Tuning a minibinder against a fungal WD40 protein

The target is an anaphase-promoting complex subunit 4 WD40 domain-containing protein from the Mucoraceae, possibly just one domain of it.

Target sequence: MIVSSNSGCFRSNSQKITAMAYSPPHLITAHANNTMEHYLVVSINGSLKIQFKQTLYGHTFRVDALAIDASKQRLVSGDRSGIKIWDLAAQSGECQATLENYTDQFNMPELPHAKINTIGFDEDKIVAILTLSKGPLIKSWSFDF

The binder is a 63-residue miniprotein that starts as: MKYKEVNYNDLRKEMMKKYNISKEEFEKILYAYLLARKRDRKKLPKKVRKILDDIIEKLEKRR

Computed backbone of the complex, before any changes:
């Protein structure tokens, strides 16, 4: 399969990049096939090199929102149905947790119209801006340990 | 895990009216809420922190 790419530095499987986040040394690309790739950007002799580390599996819809806390090696990623939390130091390629946006209490008719616009997090919370057919909302999940 | 949700347009209109700020100012403050760590909030201007605290109360439960 031949697919054009905006960048020539990624793996030969040229999937369309649908979202990207960079927080040194971590570079995350999300793709039209719902996968993400994790790269390390390192400096060697004054030149930046991009090293592939792992593929992150599990999203069932296009990932449109990404946030990275490099100091804690944590990635939070969102598709229109949910949010996944990842340990970038792990070797498994599996997420640590999944948060559902809202579709459990209502039915699947909202899902085709849903969009995740923005996601952010810190040590206490994850916050997302979502768009539904009835309009945009802000949702916040608090960590309670 | 606990969660809260708020209508974006209702929050925006309320904050714009209550604090007499523009749509653009509200969006900057909301982005500060999304991206700033708790401890970094003290570095924000006093007016912005007041608005941010109001947003926090609406989106996060207090104990």

The site lies mainly on the target's last beta strands and adjoining loops, from T118 to D144. The binder's strand pairs with target I138, S140 and S142 through backbone hydrogen bonds, and its helices rest against the sheet.

Structures and binding changes are computed, not measured, and reflect how a structure prediction model rates each interface. Each candidate mutates the working design, meaning the best so far.

Problem: Binder L11, in helix 1, only grazes target I138, while L34, in helix 2, rests on V127 and I129. What do L11->F and L34->D do together?

Solution: They are predicted to impair binding severely and are dropped. No reliable pose emerges. Burying a charge against hydrophobic residues is a likely cause, though neither mutation is tested alone.

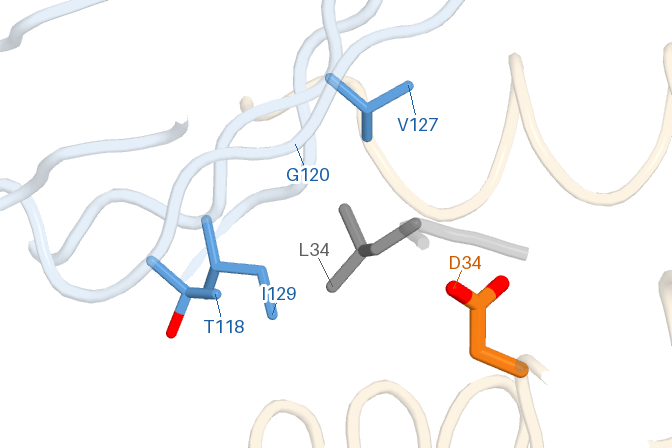
L34->D laid onto the earlier pose near target V127 and I129, with the old side chain gray, the new one orange and target residues blue. Throughout, dashed lines are the polar contacts of just the one model drawn; the text follows the consensus of the predictions, so the two can differ.

Problem: Binder Y33, in helix 2, lies against target K125 and V127. How does Y33->W fare?

Solution: The candidate is expected to be a weaker binder, so Y33 stays. Tryptophan touches the same residues, and the contacts do not explain the loss.

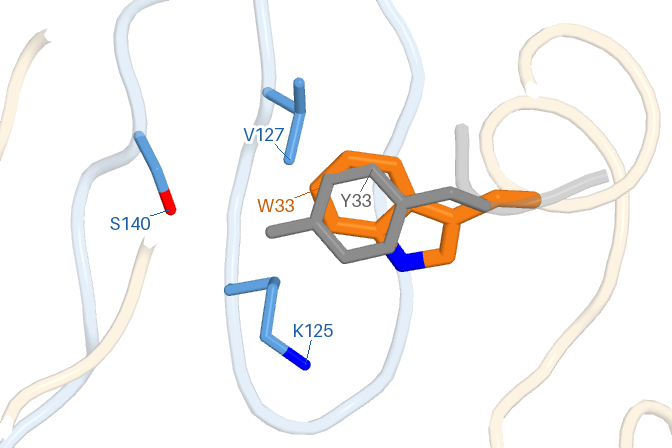
Y33->W beside target K125, V127 and S140.

Problem: The binder's terminal M1 touches target L99, W141, S142 and F143, and Y3, on its strand, touches K139 and W141. What about M1->F with Y3->E?

Solution: Predicted binding is about the same, and neither is kept. F1 loses the S142 contact, while E3 still touches W141 and forms a salt bridge with K139. Gains and losses may cancel.

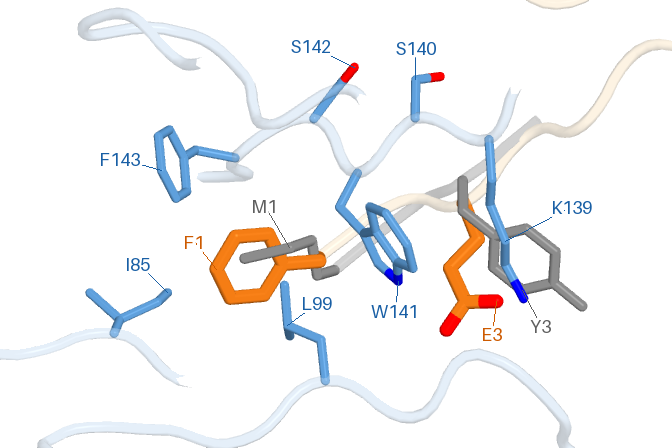
M1->F and Y3->E near target L99, K139, W141 and F143.

Problem: Binder E5, on the strand, contacts target K139, and L59, in helix 4, contacts I138. What follows from E5->S with L59->R?

Solution: The pair is expected to reduce affinity sharply and is discarded. There is no dependable pose to inspect. Arginine's charge may sit badly beside I138, but serine could contribute too.

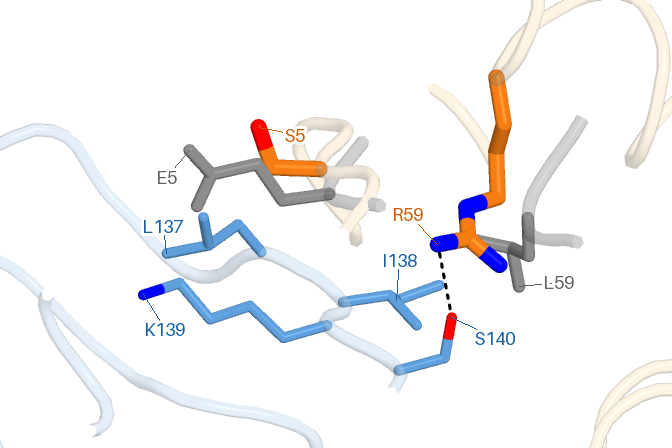
E5->S and L59->R near target I138 and K139.

Problem: What does L59->M alone do to the binder's contact with target I138?

Solution: Expected affinity hardly moves, and L59 stays. Methionine touches I138, K139 and S140, so a flexible hydrophobic chain seems acceptable here.

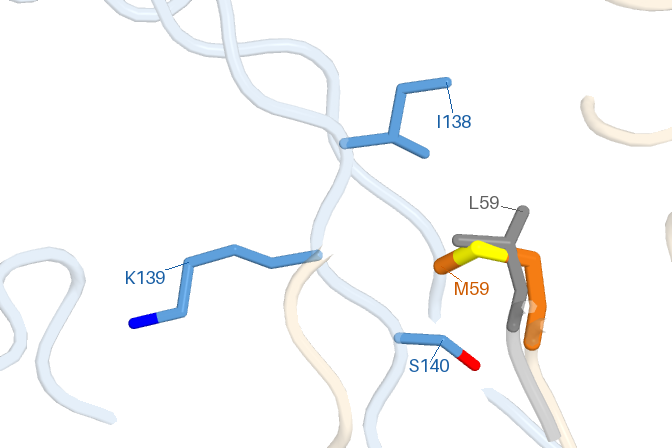
L59->M beside target I138, K139 and S140.

Problem: Binder K2 pairs its backbone with target S142. Does the charge reversal K2->E matter?

Solution: The candidate is predicted to bind about as well, and K2 remains. The hydrogen bond persists, presumably because it needs no particular side chain.

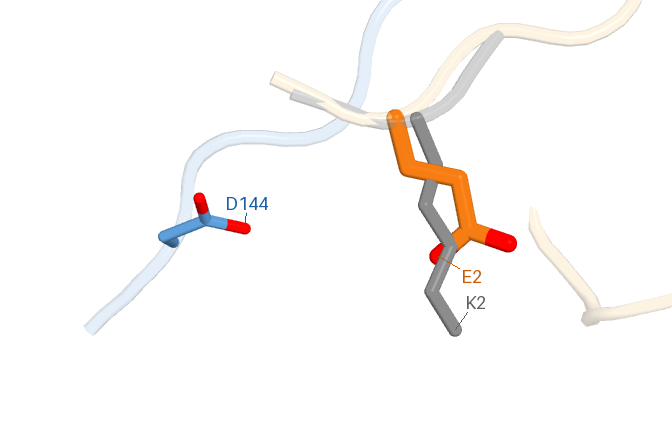
K2->E near target D144.

Problem: What if L59->Y puts an aromatic ring where the binder's leucine meets target I138?

Solution: This candidate is predicted to bind far more weakly and is set aside. It cannot be placed with confidence. Since methionine is tolerated, the rigid ring may be too bulky.

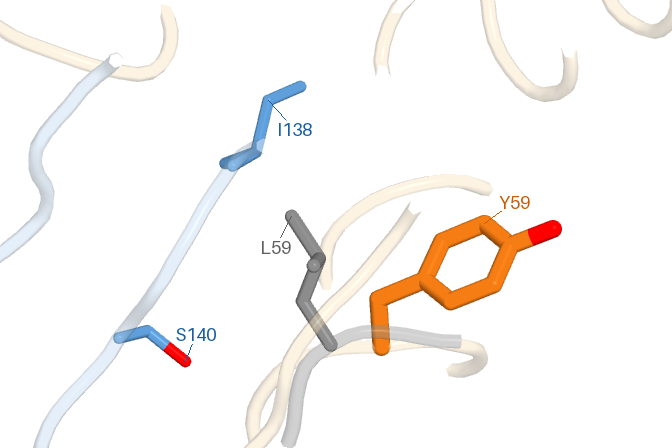
L59->Y near target I138 and S140.

Problem: Binder E5 lies along target K139. What does E5->I change?

Solution: It is predicted to improve binding and enters the working design. Isoleucine keeps the K139 contact and adds L137, probably giving that leucine a suitable hydrophobic partner.

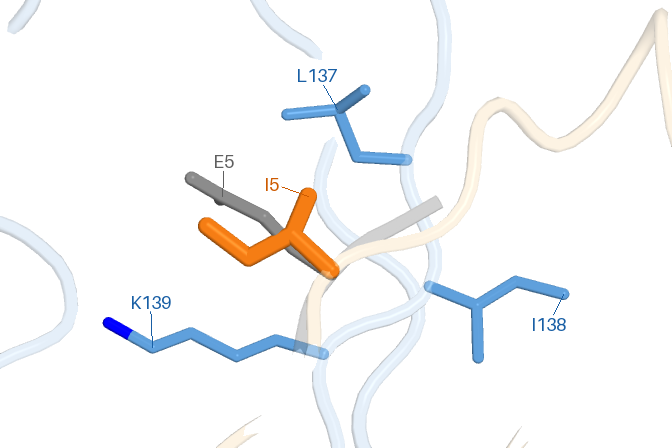
E5->I beside target L137 and K139.

Problem: Binder I5 now touches target L137 and K139, while loop residue R37 only brushes D69 and S71. What about I5->E with R37->H?

Solution: The pair is expected to reduce affinity and is not adopted. H37 contacts target D122 and hydrogen bonds to E123, but E5 loses L137. Undoing the previous gain probably explains the drop, though histidine's own effect is unknown.

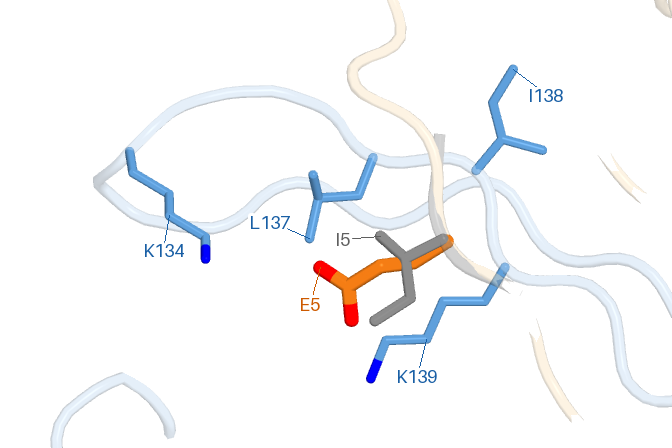
I5->E beside target L137 and K139.

Problem: How does I5->M compare with the binder's isoleucine against target L137 and K139?

Solution: Weaker binding is predicted, so I5 stays. Methionine reaches both residues, which suggests that shape or rigidity matters as well as hydrophobicity.

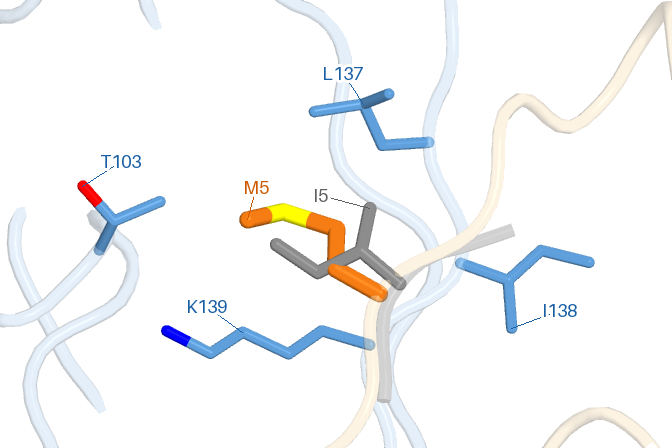
I5->M near target T103, L137 and K139.

Problem: Binder K2 pairs with target S142, and Y3 leans on K139 and W141. What happens with K2->R and Y3->E?

Solution: Together they are expected to enhance affinity, and both join the working design. R2 keeps its backbone bond and forms a salt bridge with target D144, while E3 forms one with K139 and still touches W141. Matching charges plausibly helps. Y3->E brings no net gain alongside M1->F, however, and neither mutation here can be credited alone.

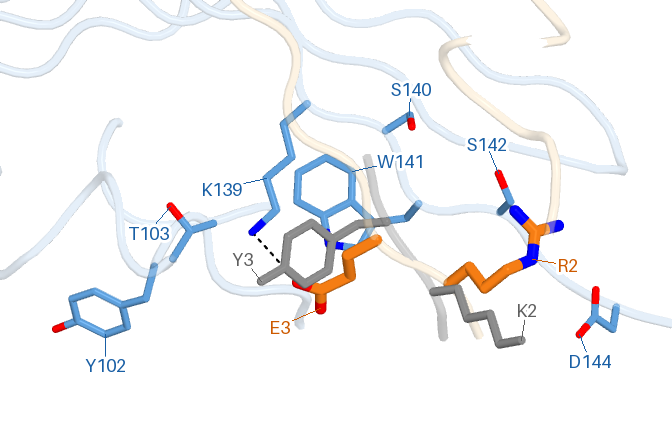
K2->R and Y3->E near target K139, W141, S142 and D144.

Problem: Binder L34 sits on target V127 and I129. What is the effect of L34->M?

Solution: The candidate is predicted to bind more tightly and becomes the working design. M34 keeps both contacts, adds target T118 and I119, and makes a backbone hydrogen bond with F121. Its longer, flexible chain probably covers this part of the sheet more fully.

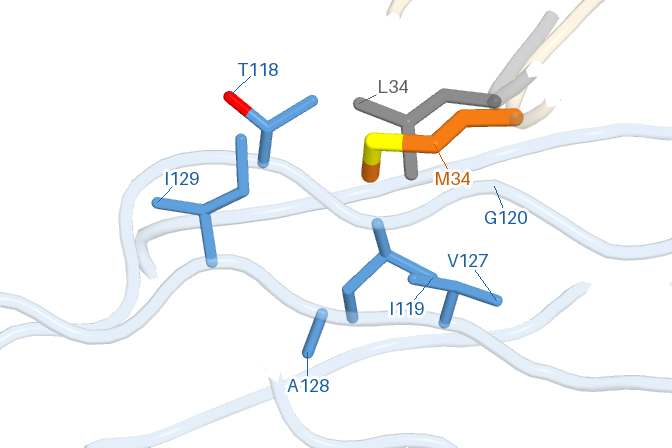
L34->M among target T118, I119, V127 and I129.

Problem: Binder L59 touches target I138, and its backbone now hydrogen bonds to S140. What does L59->P do?

Solution: A much weaker binder is expected, so leucine stays. Proline makes no lasting target contact, and neighboring E60 loses target K125. Proline likely distorts helix 4 as well as removing leucine's packing.

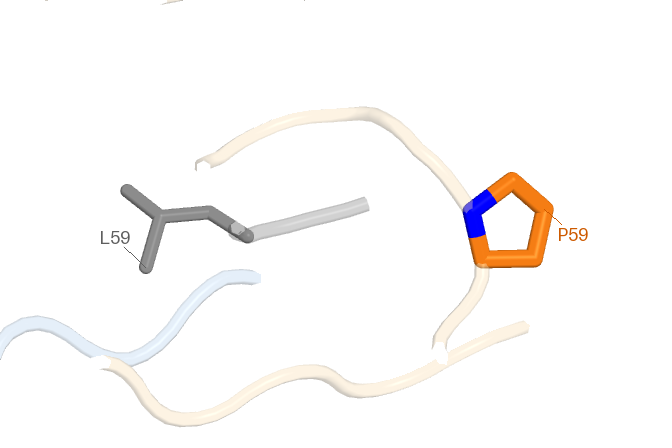
L59->P, with the old binder laid onto the new pose.

Problem: Binder M1 rests against target L99, W141 and F143. How does M1->P fare?

Solution: Predicted binding is essentially unchanged, and M1 remains. Proline keeps W141 and F143 but loses L99, suggesting that contact is dispensable.

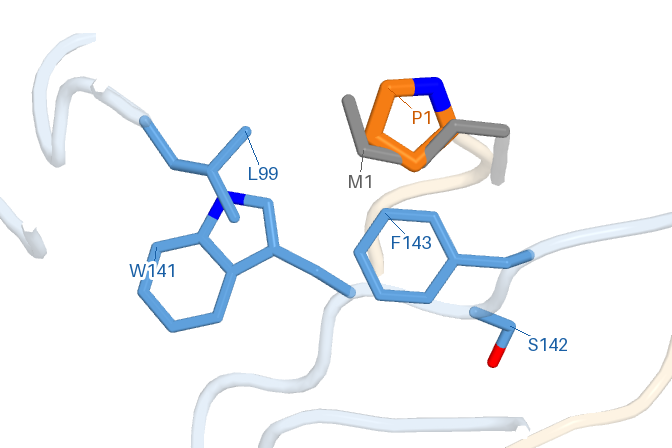
M1->P near target L99, W141 and F143.

Problem: Binder L30, in helix 2, meets target I138. What comes of L30->F?

Solution: Affinity is expected to stay similar, and L30 is retained. The ring adds target I129, but binder Y8 loses that contact and M34 loses its backbone bond, so the packing may simply be redistributed.

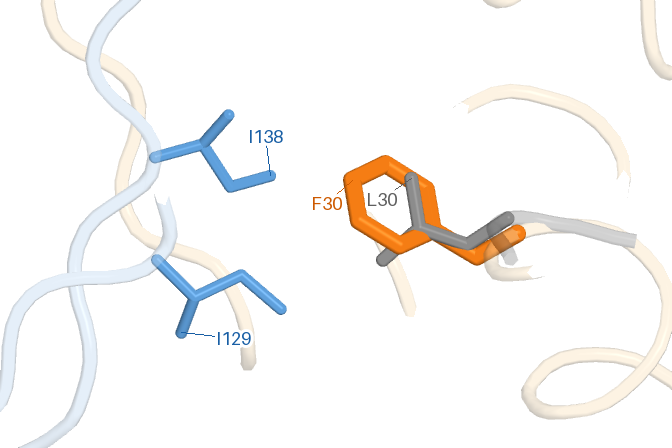
L30->F beside target I129 and I138.

Problem: Binder Y33 covers target K125 and V127, and its backbone hydrogen bonds to K125. What about Y33->R?

Solution: It is predicted to impair binding greatly and is dropped. Arginine holds no stable target contact. Losing the ring's packing and bringing a positive charge near K125 are both plausible causes.

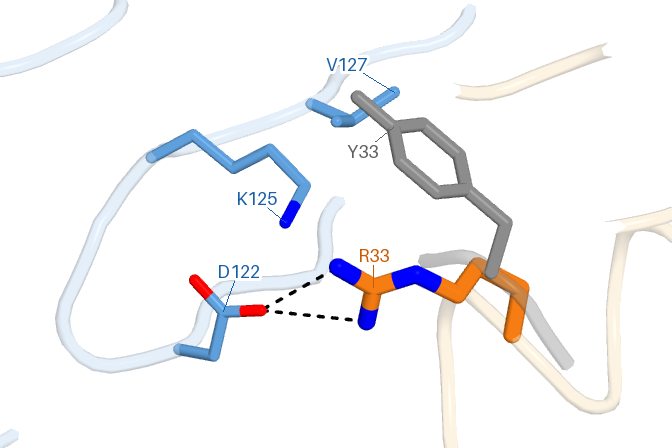
Y33->R near target D122, K125 and V127.

Problem: Binder I5 now contacts target T103, L137 and K139. Does I5->L make a difference?

Solution: Little changes in predicted binding, so I5 stays. Leucine keeps L137 and K139 and trades T103 for F106 and M108. Either branched hydrophobic side chain seems to fit.

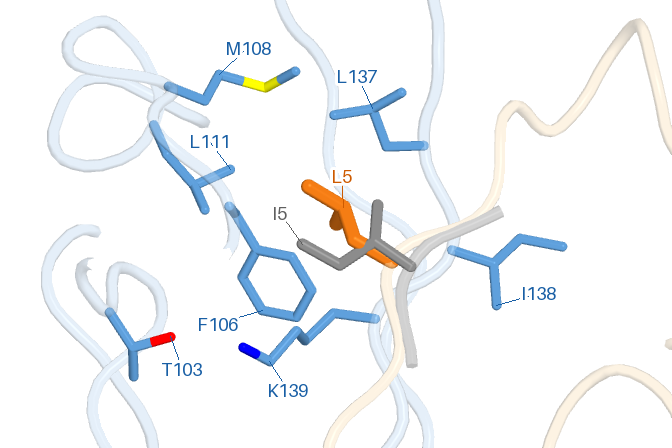
I5->L near target F106, M108, L137 and K139.

Problem: Binder N9, in helix 1, now only skims target P136. What does N9->D do?

Solution: The candidate is expected to bind comparably and is not kept. Aspartate rests on P136 but gains no charged partner, which may be why it matters so little.

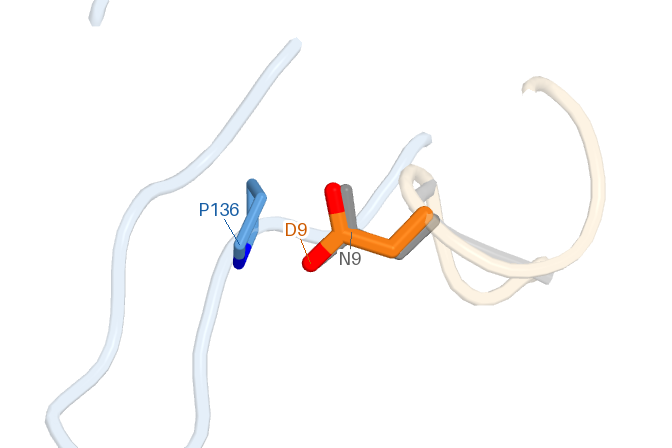
N9->D beside target P136.

The best design carries K2->R, Y3->E, E5->I and L34->M. It is predicted to bind far more tightly than the start, with a confidently modelled interface.

Final sequence: MREKIVNYNDLRKEMMKKYNISKEEFEKILYAYMLARKRDRKKLPKKVRKILDDIIEKLEKRR

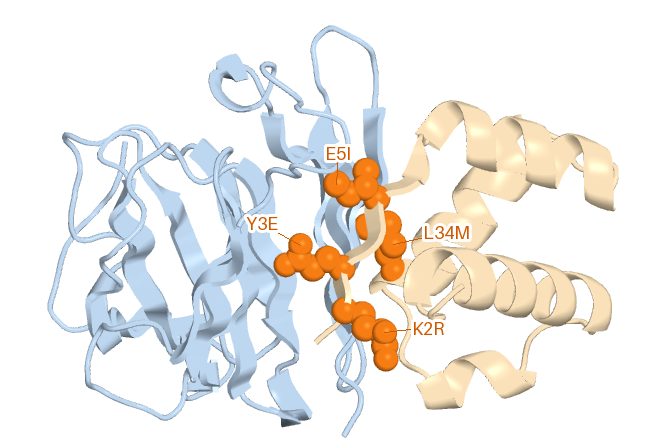
The final complex, with the target pale blue, the binder pale orange and side chains that differ from the start as orange spheres.

The predictions favor a binder that extends the target's sheet, with the backbones of binder positions 2, 4, 6 and 8 bonded to target S142, S140, I138 and P136. Position 5 does best with isoleucine or leucine against target L137. Arginine at 2 and glutamate at 3 are favored as a pair, though of their salt bridges only the one to target K139 appears in the final model.

On the binder's helices, the predictions favor methionine at 34 over target V127 and I129, tyrosine at 33 against K125 and V127, and leucine or methionine at 59 against I138. Positions 1, 9 and 30 tolerate the mutations tried. The choices to avoid are glutamate or methionine at 5, tryptophan and especially arginine at 33, tyrosine or proline at 59, and probably a charge at 34 or 59.